Side-chain edits in a minibinder against a bacterial DUF5615 domain-containing protein

Target sequence: MKFILDANIPYSAKELFKRPYEVVHVRDVGLTHAGDEEIIVYSLRERAIVITRDMDFANIILHPIESHAGAVVLRFPSFFTAKQIKKFLARFLLMVDIDLLLNSITIVEPSRYRIRSKQ

Starting binder, 82 residues: NKEELLATFTAEVELSNAKDLKNLSDEEALAEIVARSRRRFERVRAADPELKLFIVRVRIGKRVYLITFDADAPEPKVELVQ

This is the structural model for those sequences.
Amino acid sequence: MKFILDANIPYSAKELFKRPYEVVHVRDVGLTHAGDEEIIVYSLRERAIVITRDMDFANIILHPIESHAGAVVLRFPSFFTAKQIKKFLARFLLMVDIDLLLNSITIVEPSRYRIRSKQ
Amino acid sequence: NKEELLATFTAEVELSNAKDLKNLSDEEALAEIVARSRRRFERVRAADPELKLFIVRVRIGKRVYLITFDADAPEPKVELVQ
């Protein structure tokens, strides 16, 4: 299972993903300044779940669920530091059944998450 | 600093098309979700003992269940709520 971390996710968050999971940051694949469309093409081609703070990925009219391999959207307070983002992302990854993130949209808050899959 | 370790964590999951559970009856799928969630709660509590409640709201077909894991209770509570 593969993940791609958007530019608004700390690069050091890659360390939260252990084998057998693979992770890249957009910086690793030349997508640092990419728009949503380029990240979505990467997601679908590589079967990589997108992790982002951009709520546009949660909009199913703008980005239908089948247009990507999965999206995890972090709705954390704007004042969170990189350390706090990593901490709460780590907590989420321990709480979730990670296989449910594939082909779904997940909204993550500090103390809750919601998974929506295809019907 | 002002960040709080939250004593309650809530999950909402829609499983109408969950592929990892597709070969299970609704009853079997619920039992599997309860078992997986229990292990996750225990794992997180080992790292973060201030977590006291884990509440899972899961839709399976047309039914909605509320599963409550309480650090102070020996067994989870499972309720049909819709």
């Amino acid at each position: 299972m593969k993940f791609i971390l958007d530019a608004n996710i700390p690069y050091s968050a890659k360390e939260l993903f252990k084998r057998p999971y693979e992770v890249v940051h957009v910086r690793d694949v030349g997508l640092t300044h990419a728009g949503d469309e380029e990240i979505i093409v990467y997601s679908l081609r590589e079967r990589a779940i997108v992790i982002t703070r951009d709520m546009d990925f949660a909009n199913i009219i703008l980005h239908p669920i089948e247009s990507h391999a999965g999206a995890v959207v972090l709705r954390f307070p704007s004042f969170f530091t990189a350390k706090q983002i990593k901490k709460f992302l780590a907590r989420f990854l321990l709480m979730v059944d990670i296989d449910l993130l594939l082909n779904s949209i997940t909204i993550v808050e500090p103390s809750r998450y919601r998974i929506r899959s295809k019907q | 600093n002002k960040e709080e370790l939250l004593a309650t964590f809530t999950a909402e999951v829609e499983l109408s098309n969950a592929k990892d559970l597709k070969n299970l009856s609704d009853e079997e799928a619920l039992a599997e979700i309860v078992a997986r969630s229990r292990r996750r709660f225990e794992r997180v509590r080992a790292a973060d003992p201030e977590l006291k409640l884990f509440i899972v709201r899961v839709r399976i077909g047309k039914r909605v269940y509320l599963i409550t894991f309480d650090a102070d209770a020996p067994e989870p509570k499972v309720e049909l709520v819709q």

The site on this DUF5615 protein had two parts. One was a strand running from R112 to S117. The other was a mostly helical surface, where the nonpolar F88, L94, M95, V96 and L100 lay among the charged K87, R91 and D97. Every residue named here with a number above 82 belongs to the target.

In the starting design, the binder's first strand paired with the target through backbone hydrogen bonds from T10 and E12 to S111, Y113 and I115. Binder residues F9, R40, V44, L51 and F54 surrounded target M95. Salt bridges joined binder E12 to target R112, R36 and R40 to D97, and D48 to R91.

All structures and outcomes below were computed, by predicting each complex and evaluating its interface, and none was measured. Each variant was made from the working design, the best so far, and compared with it.

1. L5→V left the ranking about the same and was not kept. In the binder's first helix, leucine had only grazed target R91, and valine made no lasting contact. Elsewhere, binder N17 came to rest against target S117.

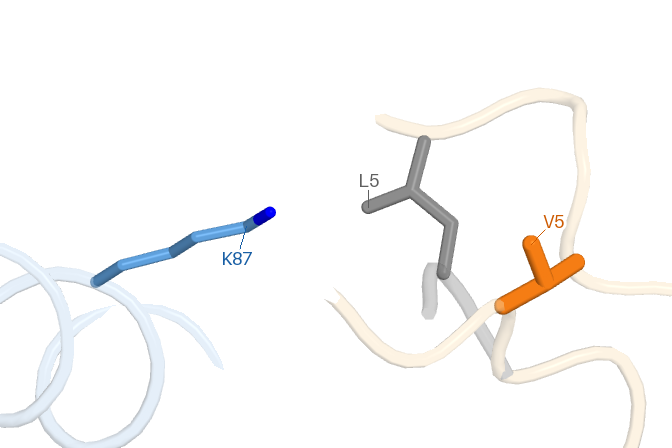
L5→V near target K87, with the old side chain in gray, the new one in orange and the target residue in blue. Dashes in these pictures mark polar contacts in a single prediction; the description keeps to bonds found in a majority of the models.

2. E3→D made no appreciable difference to computed binding. Neither acid held a target contact from this spot in the first helix, and E3 stayed.

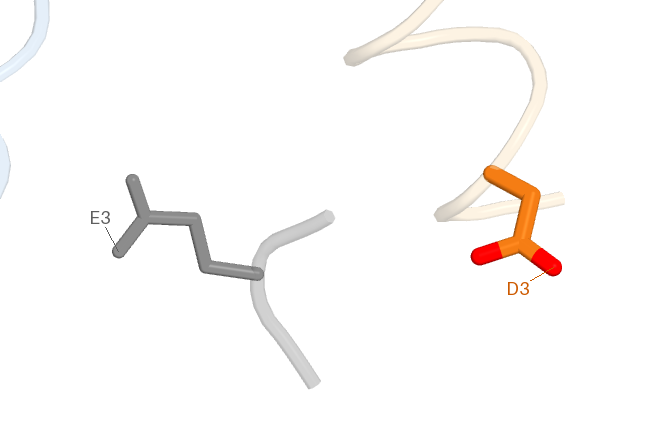
E3→D, with no target residue near enough to be drawn.

3. N1→H ranked level with the working design and was set aside. The binder's first residue had no stable partner on the target in either form.

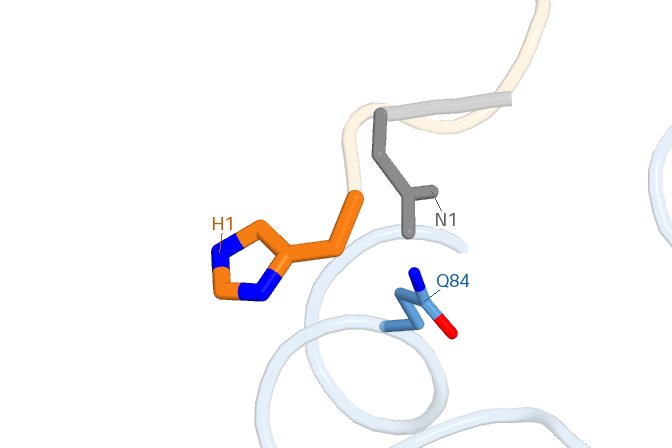
N1→H, shown with target Q84.

4. F9→N + E14→Q ranked lower. In the first strand, F9 had lain against target M95, S111, R112 and Y113, while E14 only brushed I115 and R116. The variant could not be placed reliably. Trading a well-packed ring for a small polar amide was the likelier cause, though the edits were not tested separately.

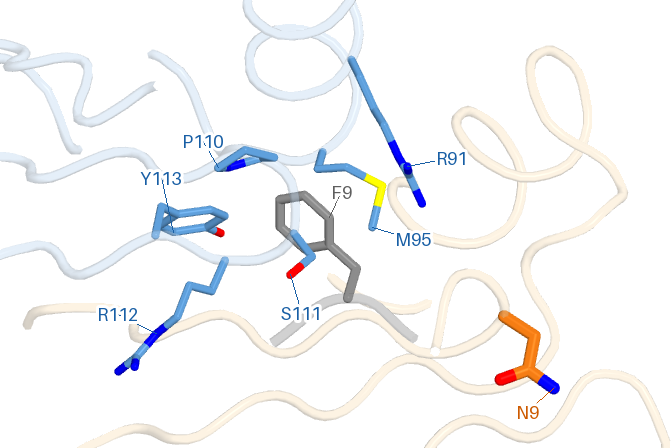
F9→N among target R91, M95 and P110 to Y113.

5. R40→E was predicted to destabilize the complex severely. From the second helix, arginine had packed against target M95, V96 and D97, hydrogen-bonded to the V96 backbone and formed a salt bridge with D97. No dependable pose emerged for glutamate, whose charge would plausibly repel D97 and suit the nonpolar neighbours poorly.

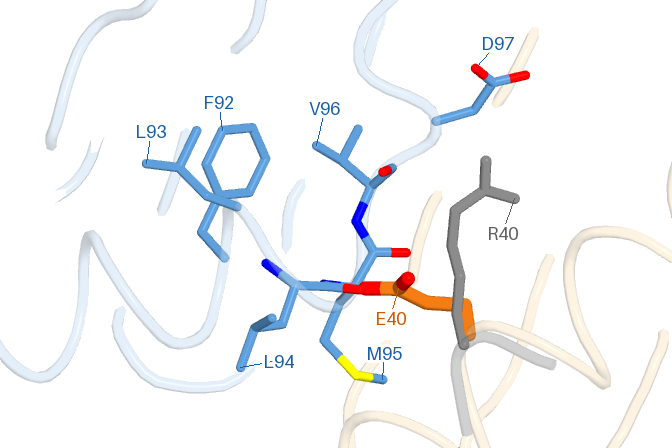
R40→E beside target residues F92 to D97.

6. With E4→L, computed binding was essentially unchanged, and the edit was dropped. Neither the charged nor the nonpolar side chain engaged the target steadily from this first-helix position.

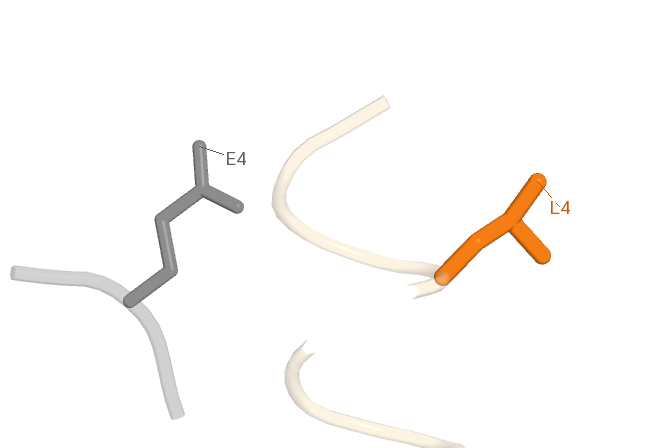
E4→L, with no target residue within drawing range.

7. E4→F + L51→Y ranked far lower, and its binding mode was uncertain. Loop residue L51 had touched target M95, whereas E4 had no steady contact and had already tolerated leucine. Suspicion therefore fell on the bulkier, more polar tyrosine beside M95, although an effect of F4 could not be excluded.

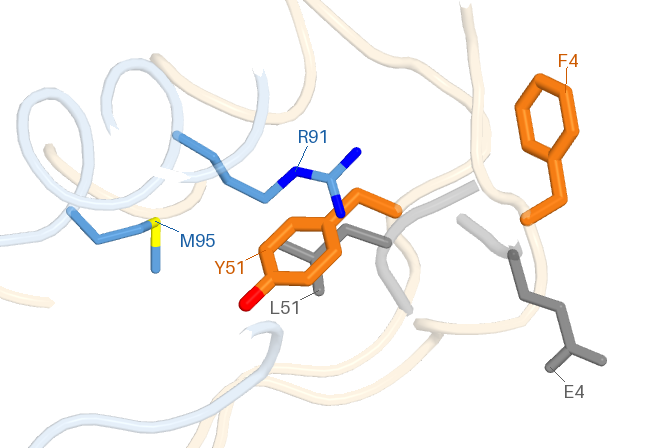
L51→Y and E4→F, shown with target R91 and M95.

8. K2→D + R40→L was predicted to stabilize the complex and became the working design. L40 kept the packing against target M95 and V96 but gave up arginine's salt bridge and hydrogen bond. Nearby, binder R43 now bonded to the backbone of target L93 and V96 and leaned on L94. Position 2 had no steady contact before or after. Together with variant 5, this suggested that position 40 was served well by nonpolar packing and did not need a positive charge, but the gain belonged to the pair of edits.

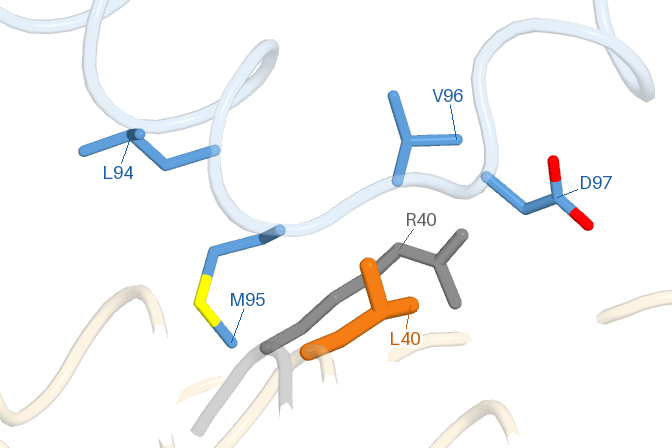
R40→L next to target L94, M95, V96 and D97.

9. Computed binding fell sharply with L6→E + F9→D. L6, in the first helix, had rested on target F88 and made a backbone hydrogen bond to R91, and F9 had lain against M95 and Y113. The variant found no reliable pose. Burying acids against these surfaces would probably be costly, since carboxylates give up their water reluctantly.

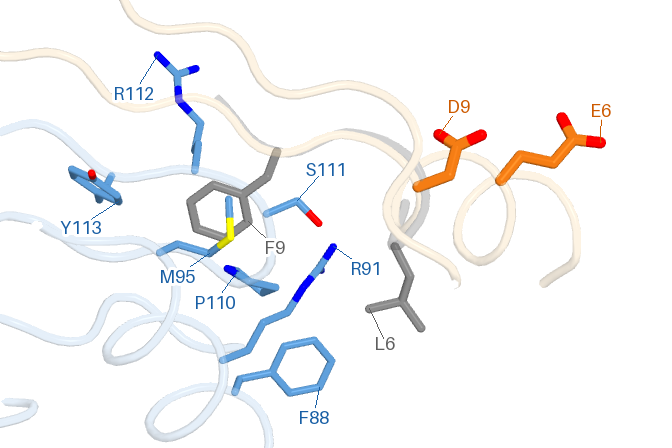
F9→D and L6→E with target F88, R91, M95 and P110 to Y113.

10. T10→G ranked far lower and left the binder's placement unresolved. T10 had paired with target S111 and Y113 through its backbone. Glycine can make the same bonds, but it is flexible and a poor strand former, so losing the β-branched threonine may have loosened the strand.

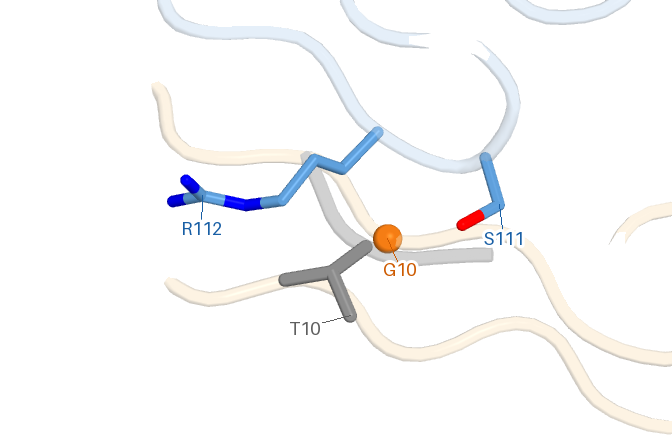
T10→G opposite target S111 and R112.

11. L5→Q was predicted to destabilize the complex greatly, and gave no trustworthy pose. L5 had reached target S111 through a backbone hydrogen bond, which does not explain the result. Since valine had been tolerated in the starting design, the position may have needed a nonpolar side chain.

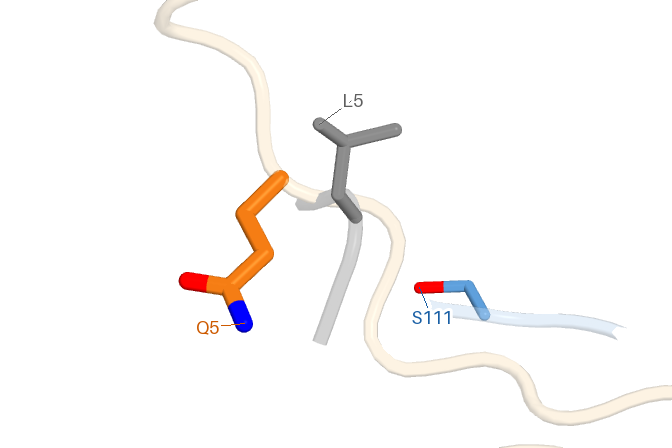
L5→Q near target S111.

12. T10→D + N17→D sent computed binding far down. T10 had supported the strand pairing, and loop residue N17 had hydrogen-bonded to the backbone of target K118 and Q119. Aspartate favors strands less than threonine does and lacks asparagine's side-chain hydrogen-bond donor. Either edit could have done the harm, and the modelled pose was too uncertain to tell.

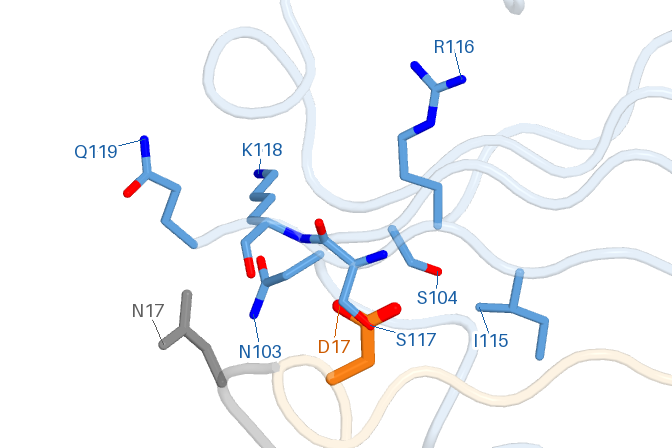
N17→D alongside target N103, S104 and I115 to Q119.

13. F9→M + E14→D ranked far higher, and both edits were carried forward. Methionine kept the ring's partners, target M95, S111, R112 and Y113. D14 only skimmed I115 and S117, losing the backbone bond that E14 had made to I115. In the first helix, D2 gained packing against target F88, while L5 gained packing against P110 and a backbone bond to R91. The binder also lost the salt bridges from E12 to R112 and R36 to D97, and the bond from N17 to K118. A flexible but still nonpolar residue at position 9 may have let the helix settle closer, though neither edit was tested alone.

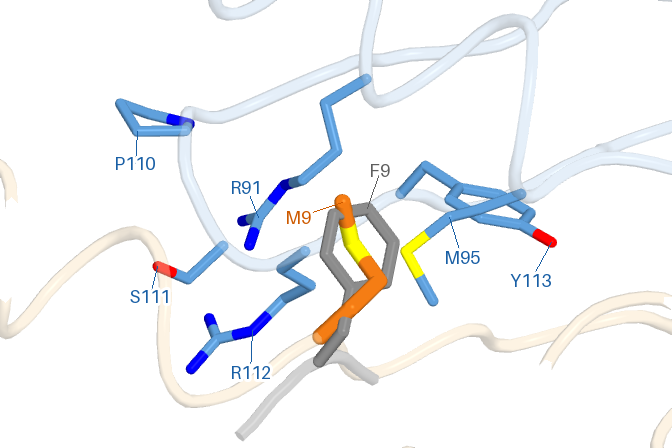
F9→M amid target R91, M95 and P110 to Y113.

14. V44→G raised computed binding and joined the working design. Valine, in the second helix, had pressed on target L94 and M95, whereas glycine scarcely reached M95. Meanwhile binder M9 gained packing against target R91, and E12 recovered its salt bridge with R112. Glycine usually weakens a helix, and the lost local contact does not explain the gain. Removing bulk perhaps let the rest of the interface fit better.

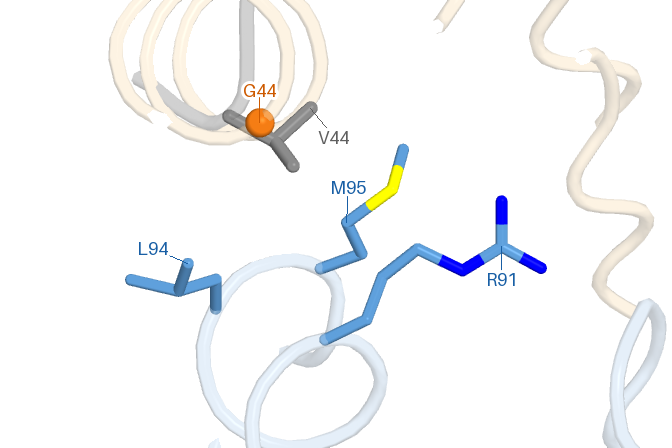
V44→G facing target R91, L94 and M95.

15. L6→F + D14→N ranked lower. Phenylalanine kept leucine's contacts with target K87, F88 and R91, and N14 remained as peripheral as D14. Hydrogen bonds from binder D2 to Q84 and L5 to S111 disappeared, while R36 gained a salt bridge with D97 and R43 a bond to the L93 backbone. The larger ring may have nudged the first helix, but the edit at position 14 could also have contributed.

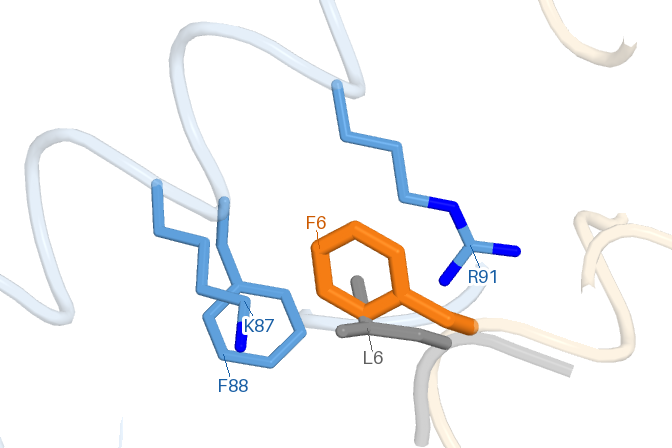
L6→F against target K87, F88 and R91.

16. For L6→K + F54→K, the predicted destabilization was large. K6 barely reached target R91, losing leucine's packing, and binder D2 lost its hold on Q84, K87 and F88. In the second strand, K54 still touched target M95 and added a hydrogen bond to its backbone. New contacts from binder L40 to D97, A47 to L94 and D48 to R91 did not compensate. Repulsion of K6 by target K87 and R91 was one plausible cause, and burial of a charge beside M95 another.

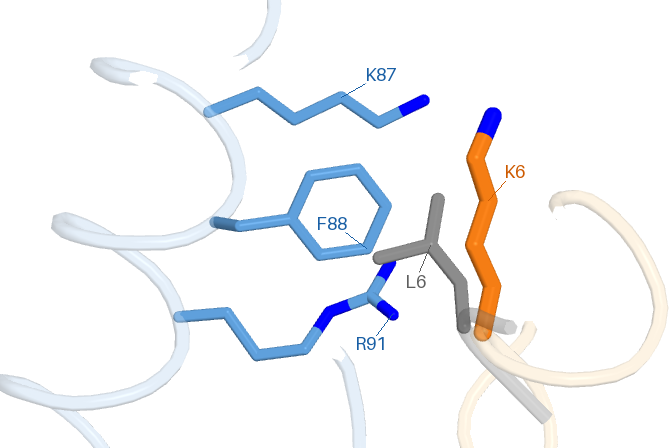
L6→K with target K87, F88 and R91.

17. N17→Q ranked about the same and was not adopted. A hydrogen bond to the backbone of target Q119 gave way to packing against that residue, apparently an even trade.

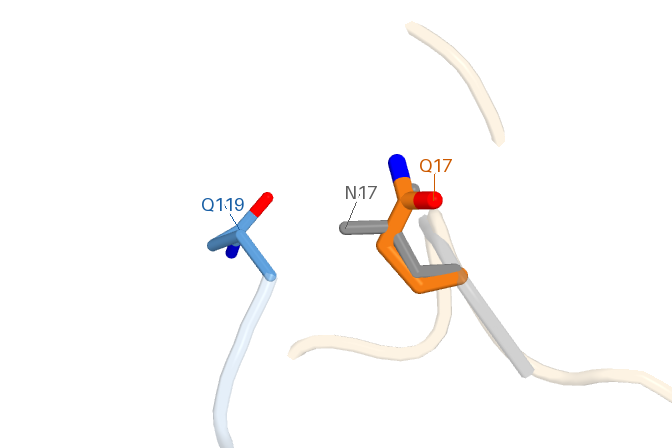
N17→Q beside target Q119.

The best design overall was variant 14, which carried K2→D + F9→M + E14→D + R40→L + V44→G. It ranked far higher than the start, and its interface was predicted with confidence.

Final sequence: NDEELLATMTAEVDLSNAKDLKNLSDEEALAEIVARSRRLFERGRAADPELKLFIVRVRIGKRVYLITFDADAPEPKVELVQ

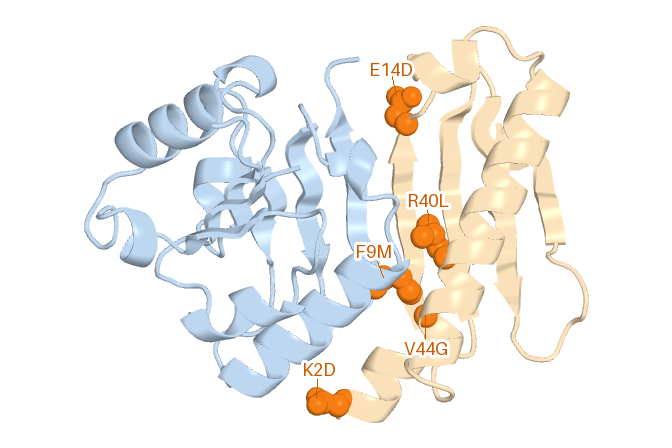
The final complex, with the target in pale blue, the binder in pale orange and the side chains that differ from the start as orange spheres.

For this target, the predictions favored a binder that paired with the S111 to I115 backbone through positions 10 and 12. Strand-forming threonine suited position 10, and glutamate at 12 also reached target R112. Around target M95 they favored nonpolar side chains: methionine at 9, leucine at 40 and 51, and phenylalanine at 54. Glycine outranked valine at 44, and binder R43 hydrogen-bonded to the backbone of target L94 and V96. In the first helix, leucines at 5 and 6 covered target F88, while aspartate at 2 met Q84 and K87.

The predictions disfavored glycine at 10, glutamine at 5 and glutamate at 40, near target D97. On the weaker evidence of paired edits, they also argued against aspartate at 10, polar residues at 9, charge or extra bulk at 6, tyrosine at 51 and lysine at 54. The single edits at binder positions 1, 3, 4 and 17 made little difference.